# Editing a minibinder against a bacterial LuxR family regulator

The target is a bacterial LuxR family transcriptional regulator.

Target sequence: MVRNNKEIKLTDREKQVLSLLIDGYSNEEAADLLTLSRRTIEAHRSRIMLKTDMHDLPSLVKYGIKTGLTSVDSHRTHDQDDQVSA

Starting binder: SARARRRRESLEAIRLALEGSDELIDDPRISARSKEPFLAPAVSILEDYAAHGGDPAETRRLVDRIRRLVAAARIAPSERRRLRRRLRRILQ

Structure prediction before any mutation:
């Protein structure tokens, strides 16, 4: 049995990636913002979904709101509704 | 070169994806079905590494590691077969 049943910890980088996905940034946009490859963002996303046991963006958004993972840094919303679904 | 950069990025990404994965795959707090969305992208990244001139010895080690995760994950049998087939093709 792992130590604490609810504490599968996200790393600081995973928290950053999750915050950007919740704010609607694409994998490509998140990669550019964090100076990471798109493949690295995919890997972080996969690990976030595994650790949180959530498999879709709406579930991750609810998780982020519930746990307070909304902003590690100032999240700059993009200008307008020219949104990109995550 | 772009091919060499893609190769390095894919290797870094797959190593990241698999970090600590043995413990996560066995964690009882994670549903068995959550593991498919983790394993399929890991295979895709490894396919990318191999396609961009990845080192054959490292590729075999990564295939073997993912093969063990697929066996442990208790995912749907059809998905397990699909992932195993993809992994076998990487080594060909």
């Amino acid at each position: 049995m792992v130590r604490n049943n609810k504490e599968i910890k996200l790393t600081d980088r995973e928290k950053q990636v999750l915050s950007l996905l919740i704010d609607g940034y694409s994998n490509e946009e998140a990669a550019d913002l964090l100076t990471l490859s798109r493949r690295t963002i995919e890997a972080h996303r996969s690990r976030i979904m595994l650790k949180t046991d959530m498999h879709d963006l709406p579930s991750l958004v609810k998780y982020g709101i519930k746990t307070g993972l909304t902003s590690v840094d100032s999240h700059r919303t993009h200008d307008q509704d020219d949104q990109v679904s995550a | 070169s772009a091919r060499a950069r893609r190769r390095r990025e894919s290797l870094e990404a797959i190593r990241l994806a698999l970090e600590g994965s043995d413990e996560l795959i066995d964690d009882p707090r994670i549903s068995a079905r959550s593991k498919e969305p983790f394993l399929a992208p890991a295979v895709s990244i490894l396919e990318d590494y191999a396609a961009h001139g990845g080192d054959p010895a490292e590729t075999r080690r990564l295939v073997d590691r993912i093969r063990r995760l697929v066996a442990a994950a208790r995912i749907a049998p059809s998905e397990r077969r699909r992932l195993r087939r993809r992994l076998r093709r990487i080594l060909q």

All structures and outcomes here are computed predictions, with no assay behind them.

## The helices facing target Ala43

The first mutant is Ala17→Leu, in binder helix 1, where the alanine rests against target Ala43 and its backbone hydrogen-bonds to target Arg47. The edit is predicted to leave the binder holding the target more tightly, and it is carried forward. Leucine has the same partners, so the gain probably comes from a larger nonpolar side chain filling more of the space over the small target alanine.

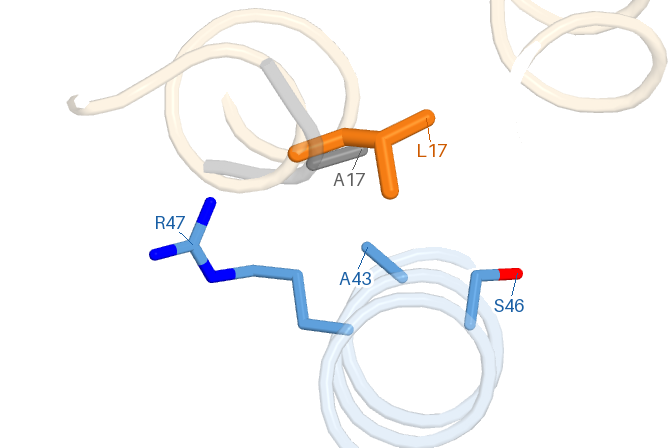
Binder Ala17→Leu, with the old side chain in gray, the new one in orange, and target Ala43, Ser46 and Arg47 in blue. Dashes in these pictures mark polar contacts in a single prediction; the text counts only contacts that most of the models share.

Ile45→Phe lies in binder helix 3. The isoleucine touches target Arg39 and Ala43 in the starting design, but has no consistent partner once binder Leu17 is present. The modelled grip of this mutant tightens, and Phe45 joins Leu17 in the best design so far. The ring lies against target Arg39 and Ala43, which suggests that it reaches a surface the shorter, branched isoleucine meets unreliably.

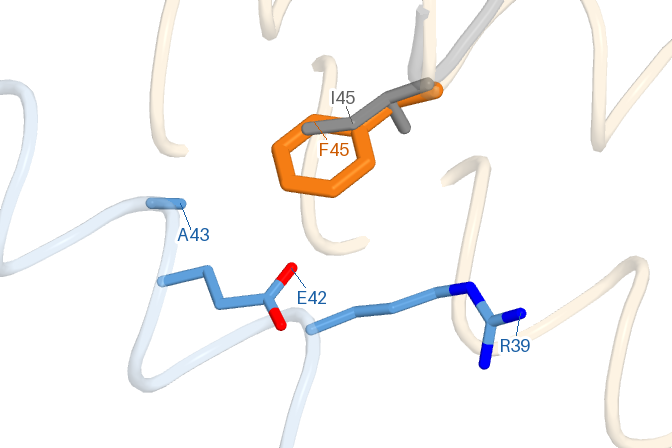
Binder Ile45→Phe beside target Arg39, Glu42 and Ala43.

## Around target Ser46 and His55

Pro37→Met replaces a helix 3 proline that only grazes target Ser46 and His55. In the prediction, this mutant honestly looks like a wash, and proline stays. Methionine settles against target His55 and the backbone of binder Ser31 gains a hydrogen bond to target Asp53, but binder Arg6 and Ser34 lose their contacts with target Arg39 and Leu50, respectively. The gains and losses may cancel.

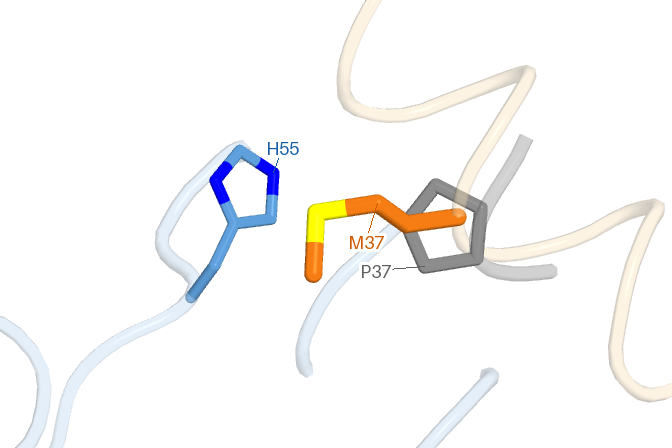
Binder Pro37→Met with target His55.

Next door, Phe38→Tyr adds a hydroxyl to a binder ring that covers target Ser46 and Leu50. Computed affinity matches that of the best design so far, and the edit is not kept. Tyrosine retains target Leu50 but not Ser46, while binder Arg33 comes away from target His55. The hydroxyl finds no hydrogen bond on the target, so it seems to add little to the ring.

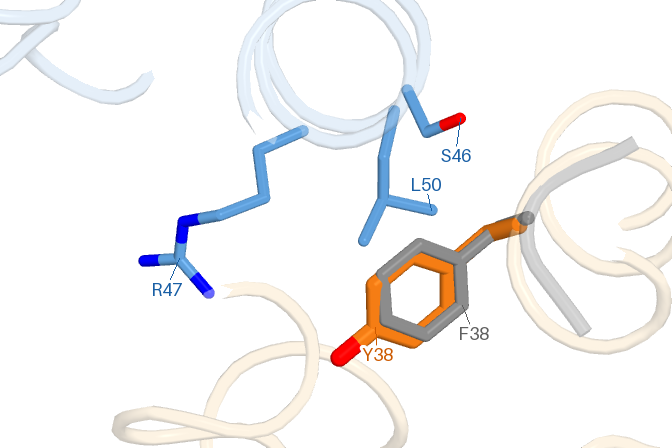
Binder Phe38→Tyr among target Ser46, Arg47 and Leu50.

Leu17→Ala restores the original helix 1 residue, now with binder Phe45 present, removing the leucine that leans on target Ala43. With this edit, the complex is expected to form far less readily, so leucine stays. The backbone bond to target Arg47 survives, but the Ala43 contact goes. Binder Arg6 and Ser10 also let go of target Arg39, although binder Phe45 picks up target Glu42. Apparently the phenylalanine cannot make up for the packing that leucine supplies.

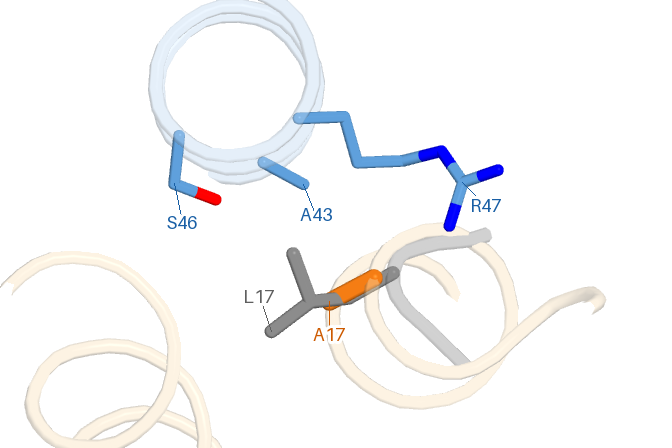
Binder Leu17→Ala opposite target Ala43, Ser46 and Arg47.

Pro41→Asp changes another helix 3 proline, this one in glancing contact with target Ser46. The prediction is that it leaves the binder attached more tightly, and Asp41 is carried forward with Leu17 and Phe45. Aspartate sits against target Ser46 and hydrogen-bonds to it. Binder Ser31 gains a backbone bond to target Asp53 and binder Phe45 reaches target Glu42, while binder Arg6 and Ser10 leave target Arg39 and binder Leu16 stops leaning on target Arg47. A carboxylate is a good partner for a serine hydroxyl, which likely explains the gain, though taking proline out of a helix may also contribute.

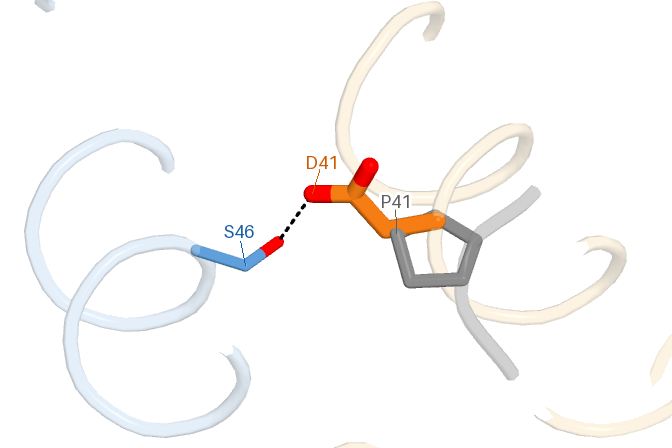
Binder Pro41→Asp next to target Ser46.

## Helix 1 and the nearby binder surface

Leu17→Tyr puts an aromatic ring where the binder's leucine meets target Ala43. The predicted grip loosens a great deal, and leucine is retained. Tyrosine touches target Ala43 and Ser46 and keeps the backbone bond to Arg47, which binder Phe38 now contacts too. However, binder Leu16 loses target Ala43, and target Asp53 loses its backbone bond from binder Ser31 and its packing with binder Ser34. I suspect the ring is bulky enough to shift the binder's seating: alanine seems too small here and tyrosine too large.

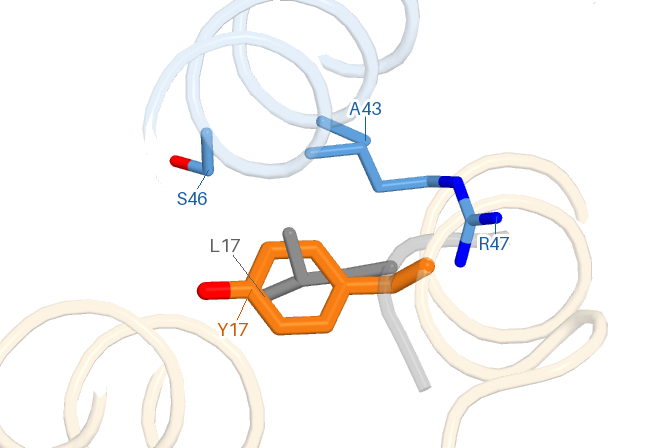
Binder Leu17→Tyr with target Ala43, Ser46 and Arg47.

Leu16→Val shortens the neighbouring binder residue, which lies across target Ala43 and His44 and bonds through its backbone to Arg47. Frankly, the modelled result looks like a draw, so leucine stays. Valine preserves all these contacts, although the backbone bond from binder Ser31 to target Asp53 drops out. A smaller hydrophobic group appears sufficient for this patch.

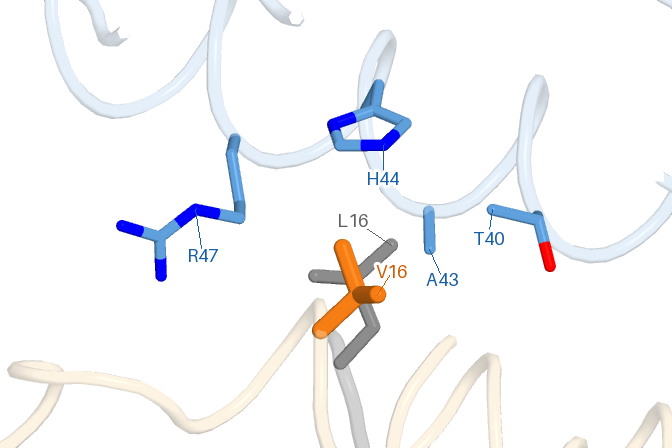
Binder Leu16→Val near target Thr40, Ala43, His44 and Arg47.

Ile14→Val trims a helix 1 residue that has no regular contact with the target. Predicted affinity is level with the best design so far, and the edit is left behind. Valine is no more engaged than isoleucine, which probably accounts for the tie. Elsewhere, binder Leu17 reaches target Ser46 and binder Phe38 reaches target Arg47, without evident benefit.

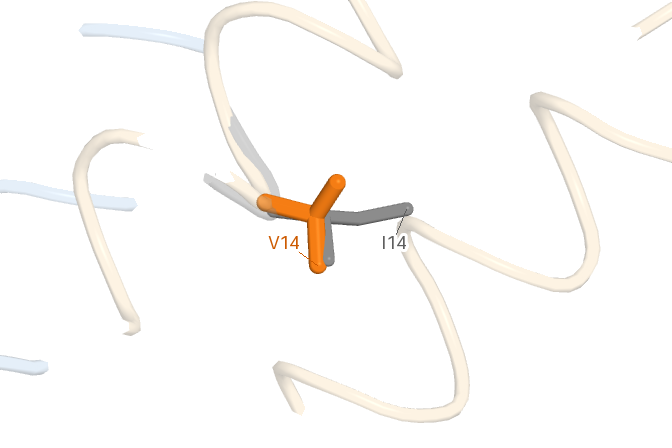
Binder Ile14→Val, with no target residue near enough to draw.

Ser44→Thr adds a methyl group to a helix 3 residue that also stands clear of the target. If the binder takes this edit, the complex is computed to form about as readily, and serine stays. Threonine finds no partner and the other contacts are unchanged, as one would expect outside the binding surface.

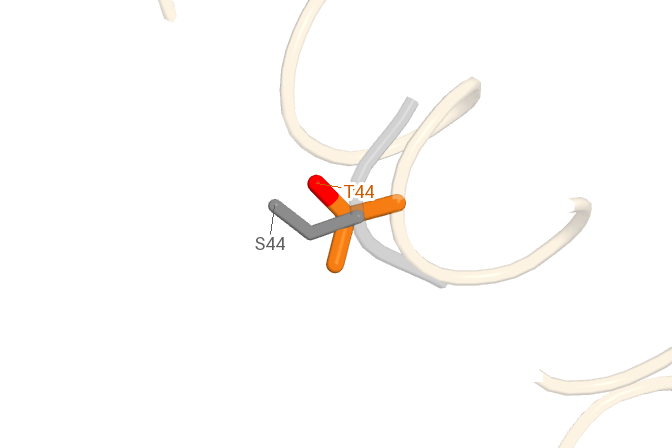
Binder Ser44→Thr, with no target residue close enough to show.

Glu9→Leu removes a charge from helix 1, where the glutamate rests on target Ser37. By prediction, the binder holds on just as tightly, so the edit is not adopted. Leucine rests on the same serine, suggesting that this contact needs only some side-chain surface and owes little to the carboxylate.

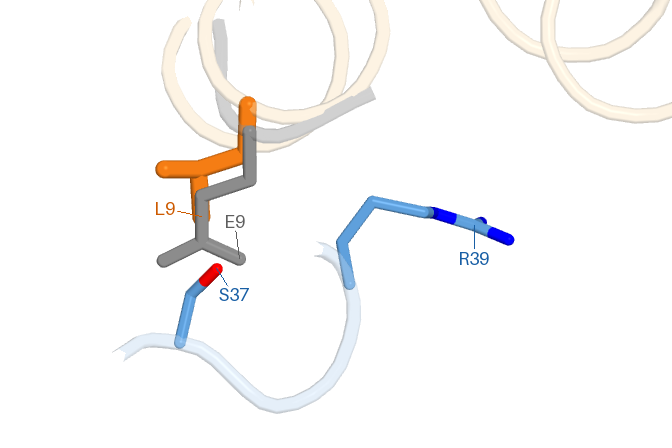
Binder Glu9→Leu beside target Ser37 and Arg39.

## The charged patches at target Asp53 and Arg39

Ser34→Thr sits early in binder helix 3, where serine nestles against target Asp53 and hydrogen-bonds to it. The modelled grip neither tightens nor loosens, and serine remains. Threonine keeps those interactions, touches target Leu50 and hydrogen-bonds to target His55, while binder Phe38 gains target Arg47. Either small hydroxyl residue seems to serve, and it is unclear why the extra contacts bring no advantage.

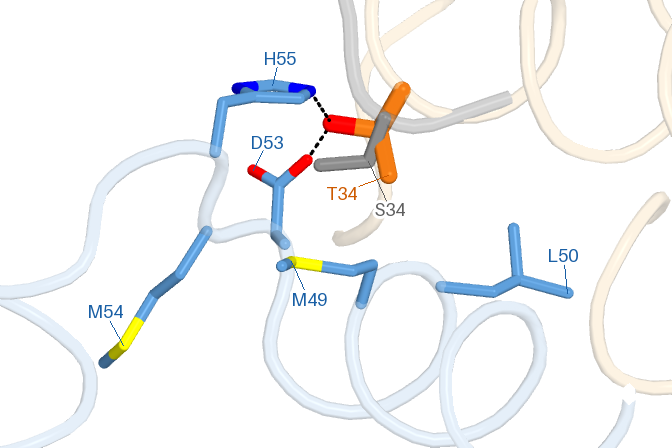
Binder Ser34→Thr among target Met49, Leu50, Asp53, Met54 and His55.

Phe45→Glu puts an acid in place of the binder ring that now spans target Arg39, Glu42 and Ala43. As computed, this mutant looks like an even trade, and phenylalanine is kept. Glutamate gives up the ring's packing and forms a salt bridge with target Arg39, but it also sits near the like charge of target Glu42. Binder Leu16 regains its packing against target Arg47. The salt bridge plausibly offsets both the lost surface and the repulsion, giving this position another way to engage the arginine.

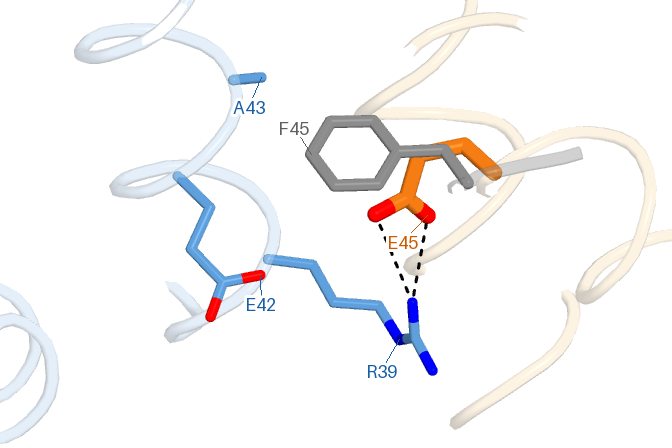
Binder Phe45→Glu facing target Arg39, Glu42 and Ala43.

## The binder loop and helix 2 near target Ile8

Arg29→Ile alters the loop after binder helix 2. The arginine hydrogen-bonds to the backbone of target Asn5 and Lys6 and lies along target Lys6 and Ile8. Expected affinity matches that of the best design so far, which keeps its arginine. Isoleucine loses all of this and merely brushes target Asp53. Binder Ile30 also leaves target Ile8, while binder Leu16 settles on target Arg47. I infer that contacts with this N-terminal stretch of the target contribute little.

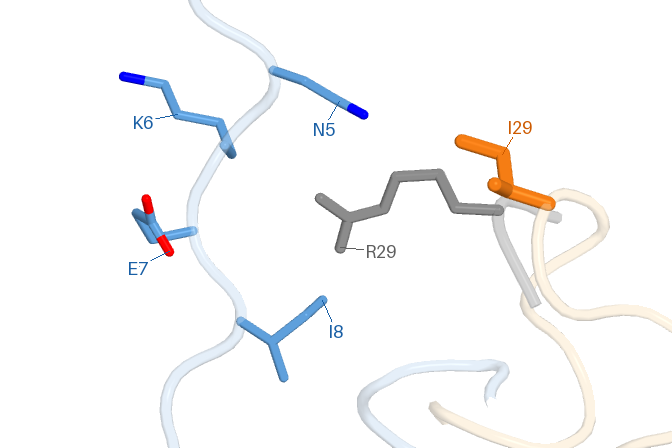
Binder Arg29→Ile with target Asn5, Lys6, Glu7 and Ile8.

Leu24→Pro falls in binder helix 2, where leucine contacts target Leu50 and Lys51. With proline there, the complex is predicted to form just as readily, and the edit is not carried forward. Proline keeps only target Leu50, which binder Ile25 now touches as well, and binder Phe38 gains target Arg47. Binder Arg29 and Ile30 leave target Ile8, and the arginine loses its bond to target Lys6. Proline often disturbs a helix, but here the neighbouring isoleucine may take up the slack.

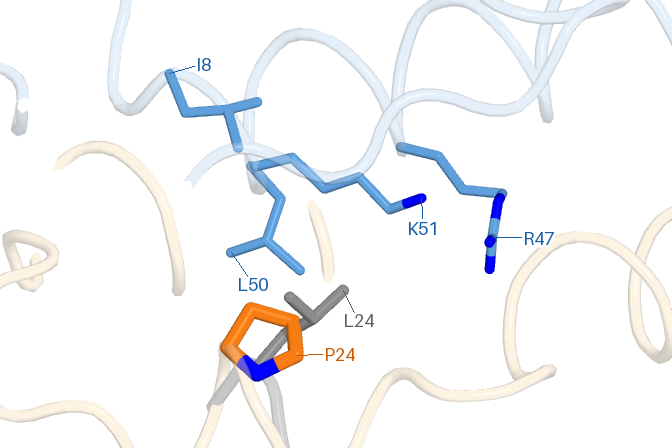
Binder Leu24→Pro near target Ile8, Arg47, Leu50 and Lys51.

## Along the target from Ala43 to His55

Leu16→Ala strips away most of the helix 1 side chain that covers target Ala43 and His44. This probably leaves binding about as tight, going by the prediction, and leucine stays. Alanine only skims target Thr40, Ala43 and Arg47, without the steady backbone bond to Arg47. Binder Ser31 and Ser34 give up some contact with target Asp53 and binder Phe38 leaves target Ser46, while binder Arg29 gains a bond to the backbone of target Glu7. The contacts do not explain the tie, but together with the valine mutant it suggests that bulk at binder position 16 is dispensable.

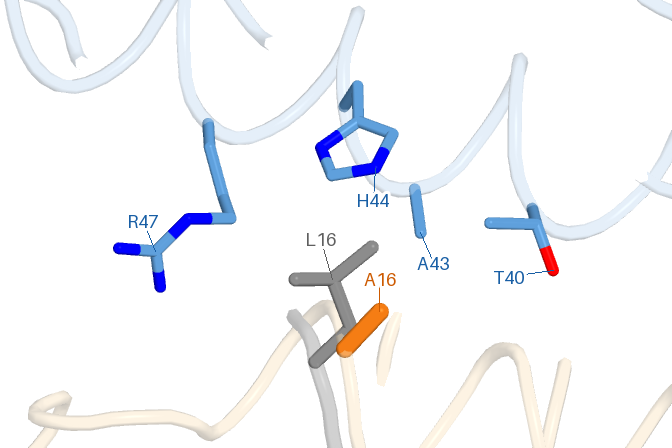
Binder Leu16→Ala opposite target Thr40, Ala43, His44 and Arg47.

Ser34→Tyr places a large ring where the binder's serine hydrogen-bonds to target Asp53. The computed grip loosens, and serine is retained. Tyrosine spreads over target Leu50, Asp53, Met54 and His55, and binder Phe38 gains target Arg47, but the serine's hydrogen bond is gone. So are the bonds from the binder Ser31 backbone to target Asp53 and from binder Arg29 to the target Lys6 backbone. Since threonine is tolerated, the site likely favors a hydroxyl close to the main chain, and tyrosine carries its own too far out.

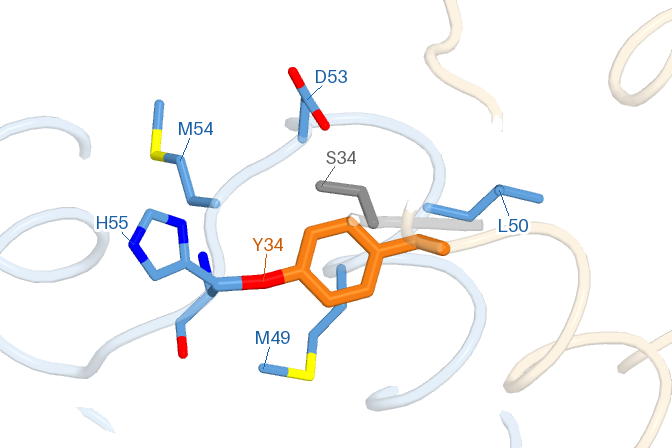
Binder Ser34→Tyr among target Met49, Leu50, Asp53, Met54 and His55.

Leu24→Asn makes a polar residue of the helix 2 leucine that meets target Leu50 and Lys51. In the model, this mutant looks like neither progress nor a setback, so leucine remains. Much as with proline, asparagine keeps only target Leu50, binder Ile25 joins it there, and binder Phe38 gains target Arg47. The binder loop again loses its packing against target Ile8 and its bond to target Lys6. Such different replacements giving the same picture suggests that this edge of the interface adjusts easily.

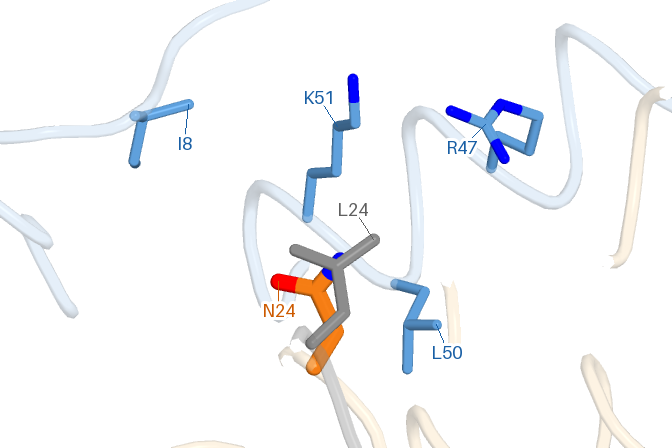
Binder Leu24→Asn with target Ile8, Arg47, Leu50 and Lys51.

Glu19→Trp is in the loop after binder helix 1, at a residue whose backbone hydrogen-bonds to target Arg47. Predicted affinity is on a par with the best design so far, and glutamate stays. Tryptophan keeps the backbone bond and its ring adds no contact, while binder Arg29 loses target Ile8 and its bond to target Lys6. A main-chain interaction presumably cares little which of these side chains is attached.

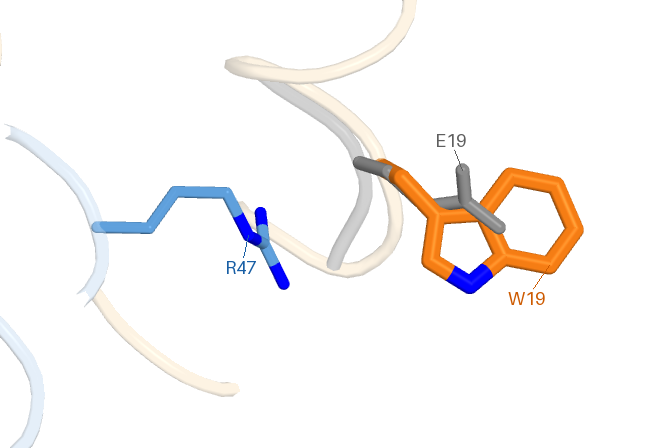
Binder Glu19→Trp beside target Arg47.

## The whole interface

The best design overall is Ala17→Leu + Pro41→Asp + Ile45→Phe. It is predicted to bind far better than the starting design, and its interface is modelled with confidence.

Final binder: SARARRRRESLEAIRLLLEGSDELIDDPRISARSKEPFLADAVSFLEDYAAHGGDPAETRRLVDRIRRLVAAARIAPSERRRLRRRLRRILQ

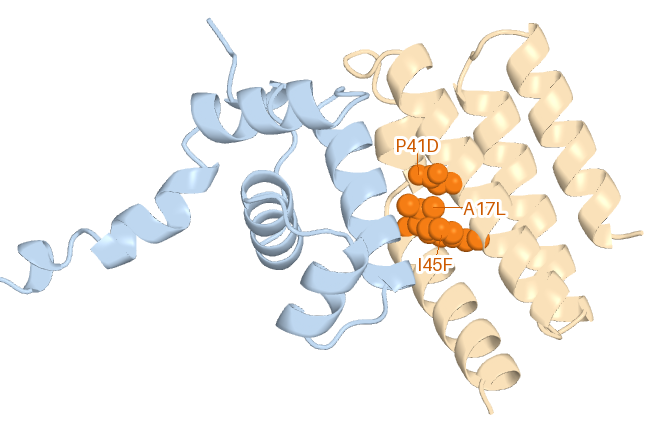
The final complex, with the target in pale blue, the binder in pale orange, and the changed binder side chains Leu17, Asp41 and Phe45 as orange spheres.

The predictions favor a binder that fits closely along the target helix running from Arg39 to Leu50. Binder position 17 is the most sensitive of those tested and wants a medium-sized aliphatic side chain, leucine, over target Ala43. Binder position 41 does better with an aspartate that hydrogen-bonds to target Ser46 than with proline. Binder position 45 should engage target Arg39, through either a phenylalanine ring or a glutamate salt bridge. At binder position 34, serine or threonine supplies a short polar link to target Asp53.

Binder positions 9, 14, 16, 19, 24, 29, 37 and 44 tolerate the replacements tried singly, and position 38 accepts phenylalanine or tyrosine against target Leu50. What the predictions argue against is shrinking binder residue 17 to alanine, or putting a bulky tyrosine at 17 or 34, where it touches more of the target but appears to cost hydrogen bonding to target Asp53.